Student: The target is an S1 motif domain-containing protein from Actinomycetes.

Target sequence: MSENSSWPQFVAAHAEGGVLDGVVARVLPFGAFVEVAPGIHGLLVTGAAEVPEAGTRLPVRIERIDVERRRFSLVKA

Starting nanobody: QWQLVESGGGLVQAGGSLRLSCTASGFPIRYYPVAWYRQTAGNEREWVAFISDFDNPAYAKSVKGRFTISRDNAKNTVYLQMNSLKPEDTAVYYCATFPWGANKMGITHWGQGTPVTVSS

In silico complex, binder last:
């Protein structure tokens, strides 16, 4: 992880939305944590039948963001 | 100290309803995702329902349409409304949360469980 990929810089660069290149980092029964920048993860909620495998690359969009708590939800793009 | 306490379990006849509660102490539940799991003897815990910290719900196939998860932030509580209960819903039900942030993925915290028995 580098300080150039810090949370404030990530928010400034992506606050207006757009498609991100995500990589699944941790699989959950209902979705995945997806890395969208070095060390920066969002939560993708899919339901049980559509959970991607770890290491899968997929396009995503930020659905909602909580800047203060450093969290954001993702949807497939 | 983060704690979750489940309540509302009990004995109910098939076709009946129960409402489970997952009450948090030591942290505000509103900012964290919550999942319900269930476990029968000799088996691993099975995921049942989930509500994200942004209030997006998800359900396991076996309960979709019968169970509803919701959040009451004023009471620091997440509910699982279980309708049209079947004997196969008999289990110990656990709620869990995993505090997380964009820079790290947190550790899952579990409640102690509330038993549900659905008799035919």
């Amino acid at each position: 992880m580098s300080e150039n990929s810090s949370w404030p810089q990530f928010v400034a660069a992506h606050a207006e939305g757009g498609v991100l290149d995500g990589v699944v980092a941790r699989v959950l029964p209902f979705g995945a944590f997806v890395e969208v920048a070095p060390g920066i993860h969002g939560l993708l909620v899919t339901g049980a039948a559509e959970v991607p495998e770890a290491g899968t690359r997929l396009p995503v969009r930020i659905e909602r963001i909580d800047v203060e708590r450093r969290r954001f939800s993702l949807v497939k793009a | 100290q983060w704690q979750l306490v489940e309540s509302g379990g009990g004995l109910v006849q098939a076709g009946g309803s129960l409402r489970l509660s997952c009450t948090a102490s030591g942290f505000p539940i509103r900012y964290y995702p919550v999942a319900w799991y269930r476990q029968t003897a000799g088996n691993e815990r099975e995921w049942v329902a989930f509500i994200s910290d942004f209030d997006n719900p998800a359900y396991a196939k076996s309960v979709k349409g019968r169970f509803t998860i919701s959040r009451d932030n004023a009471k620091n509580t997440v509910y699982l409304q279980m309708n049209s209960l079947k004997p196969e819903d008999t289990a110990v039900y656990y709620c869990a949360t995993f505090p997380w942030g964009a820079n790290k993925m947190g550790i899952t915290h579990w409640g102690q469980g509330t038993p549900v028995t659905v008799s035919s």

Tutor: All structures and binding effects here come from computation, not measurement.

Student: Numbering each chain sequentially, the first round changes the binder's Phe50 to Tyr and Asp53 to Glu, both in CDR2. What happens?

Tutor: Phe50 rests against the target's Phe30 and Val45, and Asp53 forms a salt bridge with its Arg71. The variant scores below the start. It cannot be placed reliably on the target, so contacts offer no explanation.

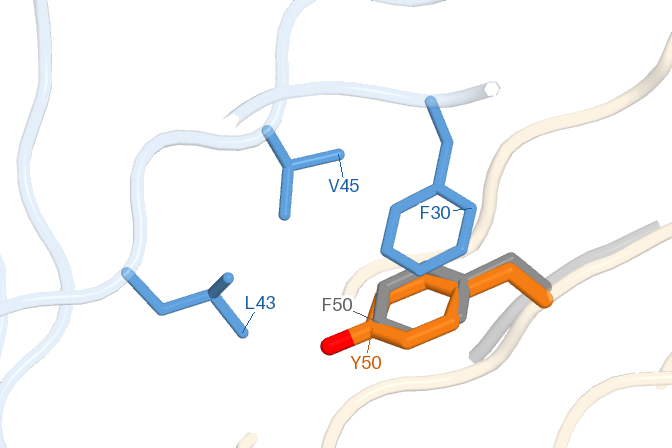
Phe50 to Tyr, with the old side chain gray, the new one orange, and target Phe30, Leu43 and Val45 blue. Here and below, any dashes link polar atoms that lie close in one sampled model; the description keeps to bonds found in a majority of the models.

Student: What about Phe50 to Tyr with Phe54 to Leu?

Tutor: Phe54, also in CDR2, lies across the target's strand residues Arg64, Ile65, Asp66, Phe72 and Ser73, with a backbone hydrogen bond to Arg64. Predicted binding is weaker. The pose is again uncertain, and neither mutation can be singled out.

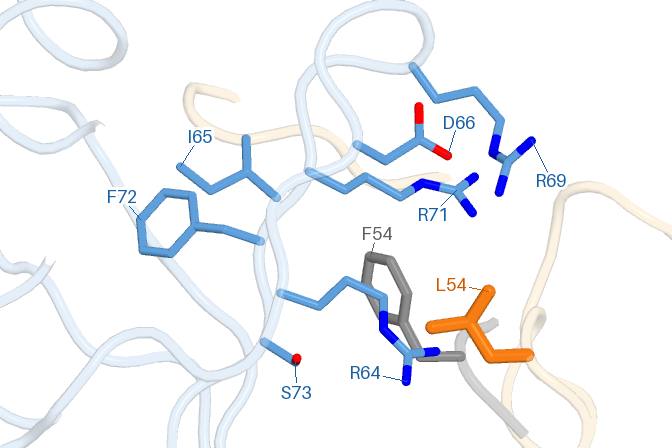
Phe54 to Leu, beside target Arg64, Ile65, Asp66, Phe72 and Ser73.

Student: And Lys104 to Arg, in CDR3?

Tutor: Lys104 has no lasting contact with the target. Predicted affinity is about unchanged, so the start stays. Arginine finds no steady partner either, which probably explains it.

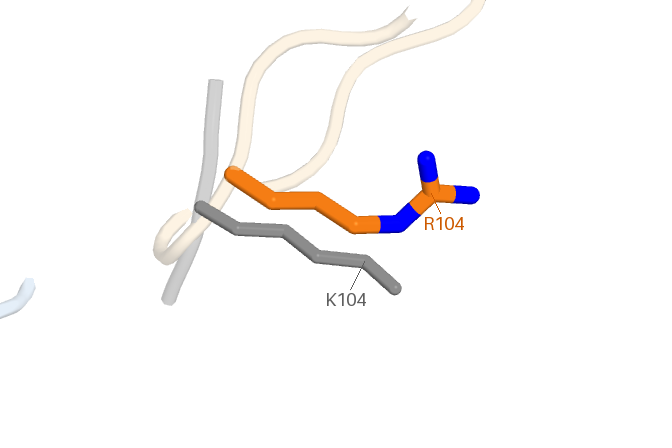
Lys104 to Arg, with no target residue near enough to draw.

Student: Next come Phe50 to Trp and Met105 to Tyr.

Tutor: Phe50 covers target Phe30 and Val45, while Met105 in CDR3 meets target Arg26, Phe33 and His41. This pair scores below the start. The bulkier side chains may fit poorly, but there is no dependable pose to check.

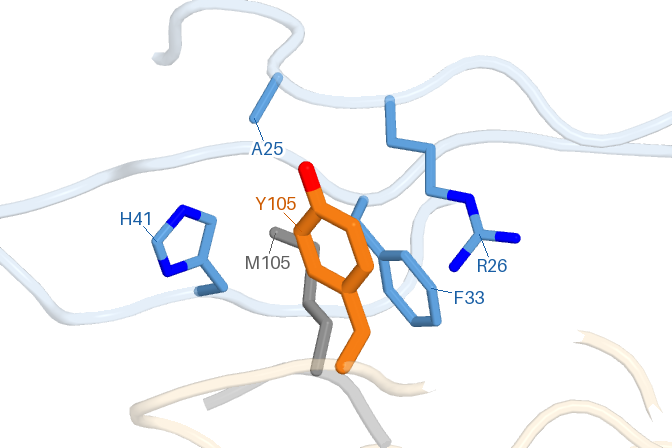
Met105 to Tyr, near target Ala25, Arg26, Phe33 and His41.

Student: What does Pro99 to Asp do?

Tutor: Pro99, in CDR3, makes no steady target contact. Predicted affinity increases, making this the best design so far. Asp99 forms a salt bridge with target Arg71, the likely source of the gain, since a second carboxylate now complements that positive charge. Elsewhere, the binder's Phe54, Asn56 and Met105 pick up target Arg71, Val45 and Leu28 respectively, while its Tyr32 and Ala102 give up some contacts.

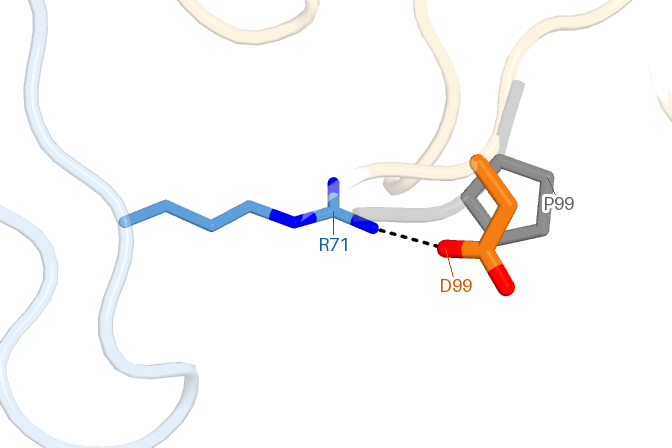
Pro99 to Asp, with target Arg71.

Student: Keeping Asp99, how does Phe54 to Met fare?

Tutor: The ring spans target Arg64 to Asp66 and Arg71 to Ser73. With methionine, predicted binding is weaker. It reaches only Arg64 and Ser73, and the backbone hydrogen bond is gone. A flexible chain apparently cannot cover these strands as a flat ring does.

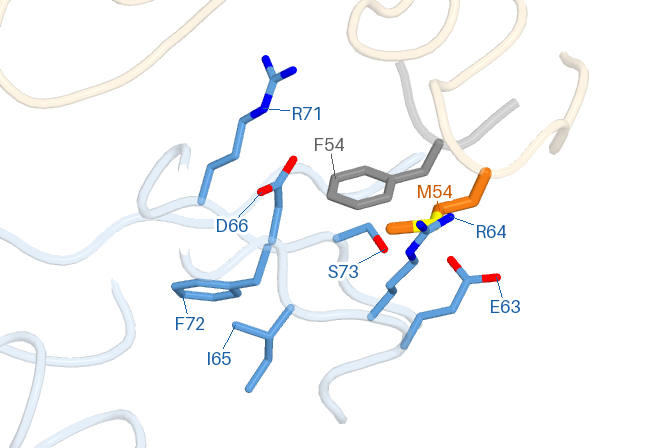
Phe54 to Met, among target Arg64, Asp66, Arg71, Phe72 and Ser73.

Student: And Phe50 to Trp on its own?

Tutor: In the best design so far, Phe50 nestles against target Phe30, Leu43 and Val45. Predicted affinity decreases sharply. No trustworthy pose emerges, so it is only an inference that tryptophan is too large for this hydrophobic patch.

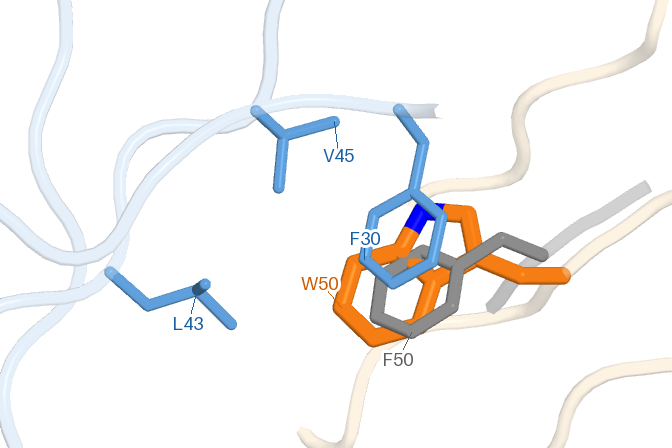
Phe50 to Trp, facing target Phe30, Leu43 and Val45.

Student: What about Asn56 to Pro, in CDR2?

Tutor: Asn56 touches target Val45 and hydrogen-bonds to Glu63. The variant scores below the best design so far. Proline holds neither contact, and the binder shifts. Despite some new contacts, its Asp53 loses the salt bridge to target Arg71, and its Phe54 the hydrogen bond to Arg64. Proline cannot donate a hydrogen bond and restricts the backbone, and both may matter.

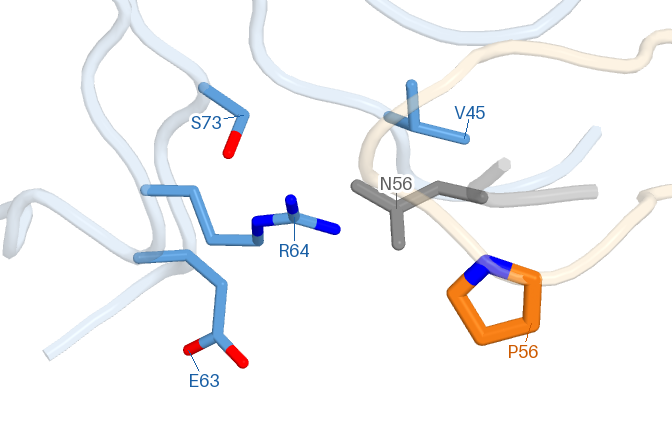
Asn56 to Pro, near target Val45, Glu63, Arg64 and Ser73.

Student: This round pairs Trp100 to Tyr with Ala102 to Gly, in CDR3.

Tutor: Trp100 contacts target Phe33, Gly42, Leu43, Arg71 and Phe72, with a backbone hydrogen bond to Arg71. Ala102 has one to target His41. Predicted binding comes out weaker. Tyr100 loses Gly42 and the Arg71 bond, while Gly102 keeps the His41 bond and adds one to target Arg70. The looser hold on Arg71 might be responsible, but the two mutations are not separated here.

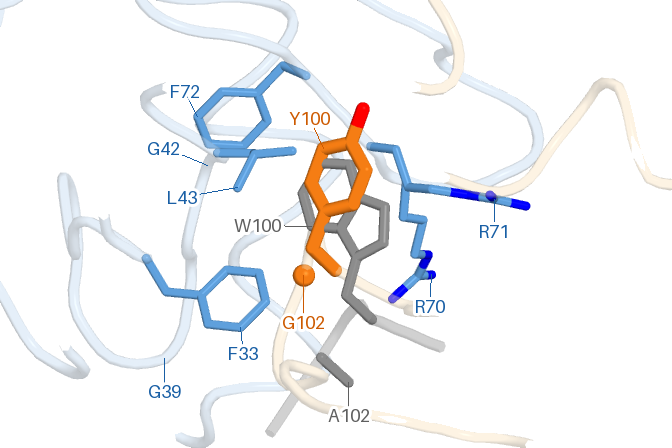
Trp100 to Tyr and Ala102 to Gly, with target Phe33, Gly42, Leu43, Arg70 and Arg71.

Student: How about Ser52 to Gly with Asn56 to Leu?

Tutor: Ser52, in CDR2, only grazes target Leu43 and Val45, and Asn56 bonds to target Glu63. Predicted affinity decreases. Gly52 has no stable contact, and Leu56 merely brushes target Glu63 and Ser73. As with proline, the missing hydrogen bond is a plausible cost, though glycine could also loosen the loop.

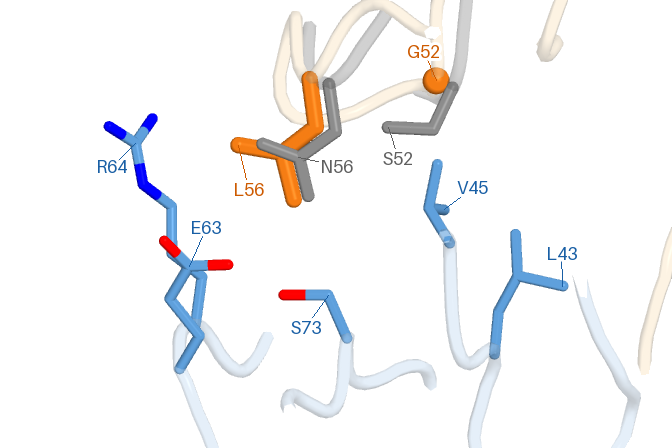
Asn56 to Leu and Ser52 to Gly, beside target Leu43, Val45, Glu63 and Ser73.

Student: And Tyr31 to Asp with Phe50 to Ile?

Tutor: Tyr31, in CDR1, leans on target Arg69 and has backbone hydrogen bonds to Arg69 and Arg71. Phe50 sits on its hydrophobic patch. The pair scores below the best design so far. Asp31 preserves the tyrosine's contacts, but Ile50 retains only target Phe30, losing Leu43 and Val45. That suggests position 50 as the cause without isolating it.

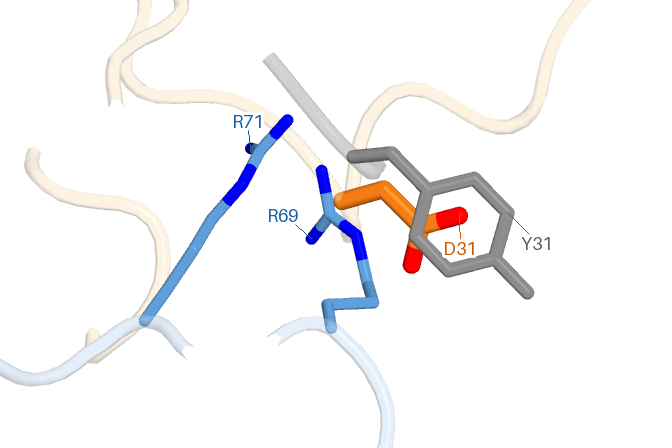
Tyr31 to Asp, with target Arg69 and Arg71.

Student: What happens with Trp100 to Tyr and Gly106 to Thr?

Tutor: Trp100 has its broad contact around target Phe33 and Arg71, while Gly106, in CDR3, just skims target Arg26. Predicted binding is much stronger, and both mutations carry forward. Tyr100 keeps Phe33, Arg71 and the backbone hydrogen bond, whereas Thr106 has no steady contact. The binder's Tyr59 gains a backbone hydrogen bond with target Ala48, and its Asn103 gains one to Arg26, plus contact with Phe33. Threonine may steady a loop shape that suits tyrosine, but neither mutation appears alone.

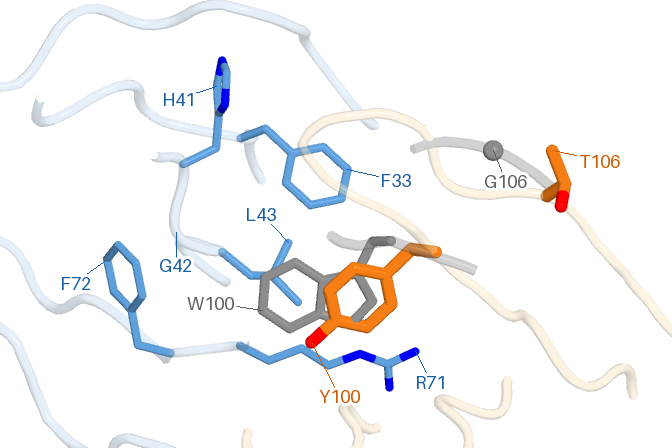
Trp100 to Tyr and Gly106 to Thr, with target Phe33, His41, Leu43 and Arg71.

Student: From there, what does Tyr59 to Met do?

Tutor: Tyr59, in CDR2, bonds backbone to backbone with target Ala48. The variant scores about level with the best design so far, and tyrosine stays. Met59 only grazes target Gly47 and Ala48, suggesting that neither the ring nor that bond is decisive.

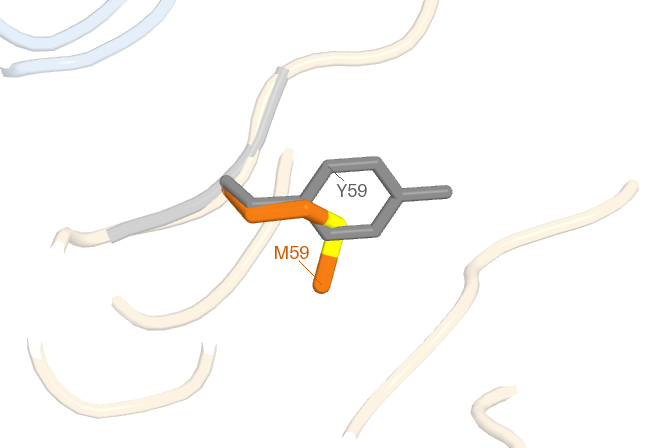
Tyr59 to Met, with no target residue close enough to show.

Student: And Lys104 to Arg in this background?

Tutor: Lys104 now lightly touches target Arg26 and Phe33. Predicted affinity hardly moves, so the mutation is not kept. Arginine offers the same charge and the same faint contacts.

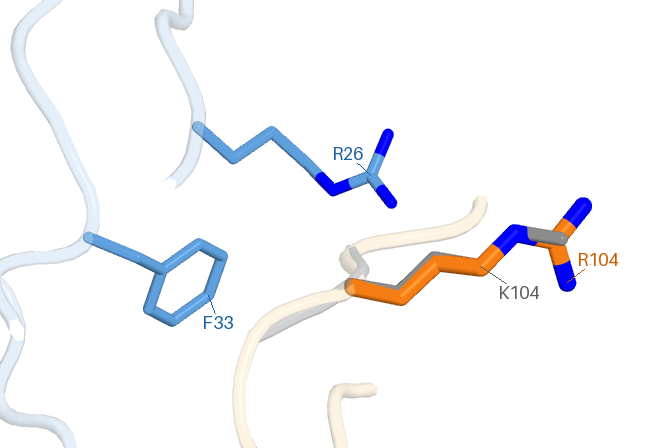
Lys104 to Arg, near target Arg26 and Phe33.

Student: What if Ala102 to Gly accompanies Lys104 to Arg?

Tutor: Ala102 brushes target Phe33 and His41, much as Lys104 brushes Arg26 and Phe33. This pair scores above the best design so far and replaces it. Gly102 still touches only lightly, but Arg104 now lies against target Arg26, despite their like charges. Arginines can stack their flat ends, and since Arg104 alone made little difference, glycine's flexibility may permit that closer fit.

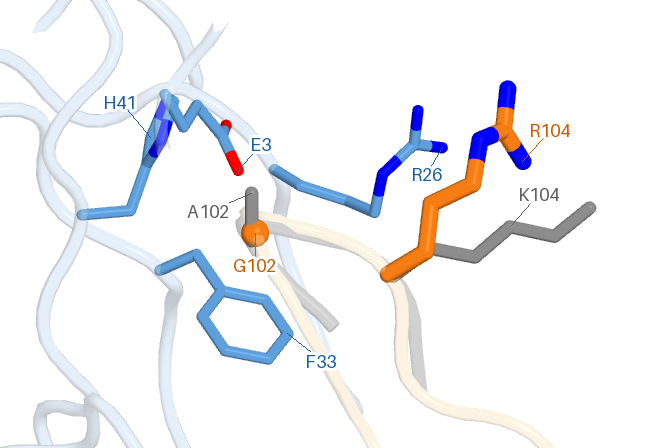
Lys104 to Arg and Ala102 to Gly, with target Arg26, Phe33 and His41.

Student: Next are Phe50 to Pro and Pro57 to Val, in CDR2.

Tutor: Phe50 presses on target Phe30 and Val45, while Pro57 scarcely reaches Val45. Predicted binding is far weaker. Pro50 keeps only Phe30, Val57 remains marginal, and the binder's Tyr59 and Lys61 lose their contacts with target Ala48. Proline at 50 probably leaves the patch underfilled and may distort the backbone, though Val57 could contribute.

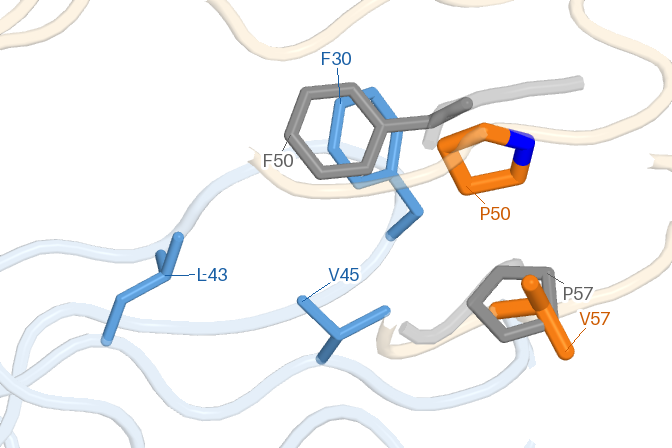
Phe50 to Pro and Pro57 to Val, by target Phe30, Leu43 and Val45.

Student: How do Tyr100 to Asp and Arg104 to Thr fare?

Tutor: Tyr100 rests on target Phe33 and Arg71, and Arg104 on target Arg26. There is a large decrease in predicted affinity. Both new residues make backbone hydrogen bonds, but that packing disappears. The binder's Asp99 also loses its salt bridge to target Arg71, although its Asp53 gains one to Arg69. Extra negative charge seems a poor substitute for the ring, but Thr104 may share the blame.

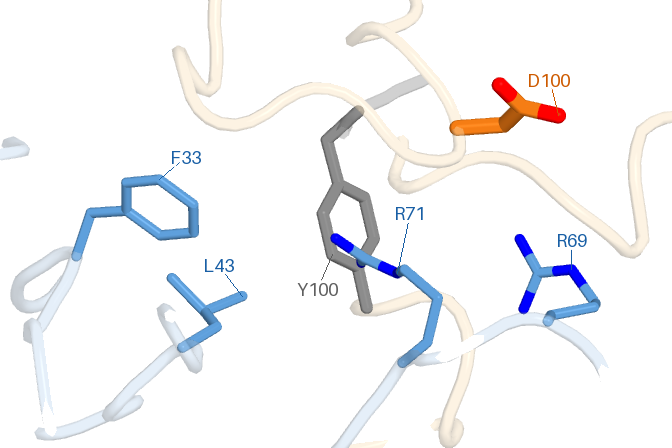
Tyr100 to Asp, among target Phe33, Leu43, Arg69 and Arg71.

Student: And Arg104 to Ser with Met105 to Tyr?

Tutor: Arg104 contacts target Arg26, and Met105 now tucks against target Phe30, Phe33 and Leu43. The result scores below the best design so far. Ser104 makes only glancing contacts, while Tyr105 keeps Phe33 but trades Phe30 and Leu43 for Arg26 and Leu28. Either loss of packing could account for it.

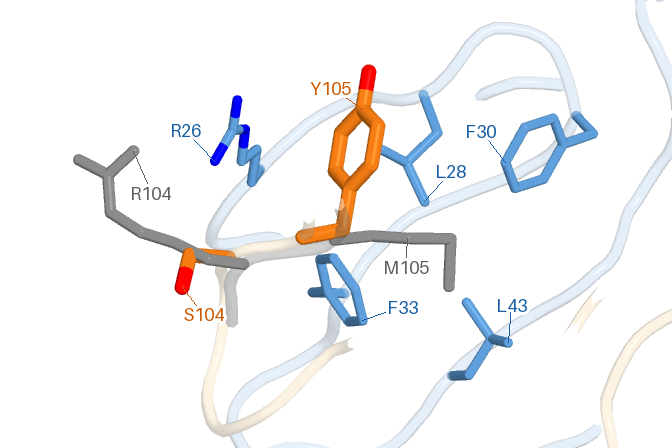
Met105 to Tyr and Arg104 to Ser, with target Arg26, Leu28, Phe30, Phe33 and Leu43.

Student: Which design is best overall?

Tutor: The one carrying Pro99 to Asp, Trp100 to Tyr, Ala102 to Gly, Lys104 to Arg and Gly106 to Thr. It scores far above the start, and its interface is predicted with confidence.

Final sequence: QWQLVESGGGLVQAGGSLRLSCTASGFPIRYYPVAWYRQTAGNEREWVAFISDFDNPAYAKSVKGRFTISRDNAKNTVYLQMNSLKPEDTAVYYCATFDYGGNRMTITHWGQGTPVTVSS

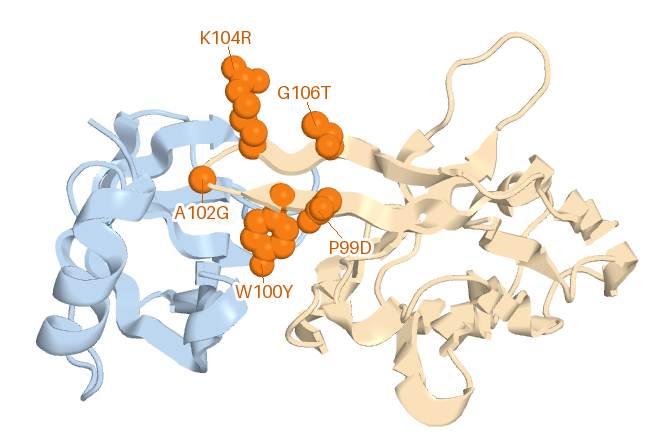
The whole final complex, with the target pale blue, the binder pale orange, and side chains that differ from the start as orange spheres.

Student: So what does this target want from a binder?

Tutor: The predictions favor surrounding the target's Arg71, with salt bridges from the binder's Asp53 and Asp99 and an aromatic ring at 100 that also reaches target Phe33. In CDR2, they favor phenylalanine at 50 against target Phe30 and Val45, another at 54 across the strands around Arg64 and Phe72, and a hydrogen-bond donor such as Asn56 for target Glu63.

In CDR3, the best design keeps a flexible, hydrophobic Met105 against target Phe30, Phe33 and Leu43. Other preferences in that loop come as combinations: Tyr100 with Thr106, then Gly102 with Arg104. Context matters, since Tyr100 and Gly102 without those partners give weaker predicted binding.

The predictions argue against tryptophan at 50, methionine at 54 and proline at 56. Paired mutations also cast doubt on the other replacements tried for Phe50, on leucine at 54 or 56, on aspartate at 100 and on tyrosine at 105.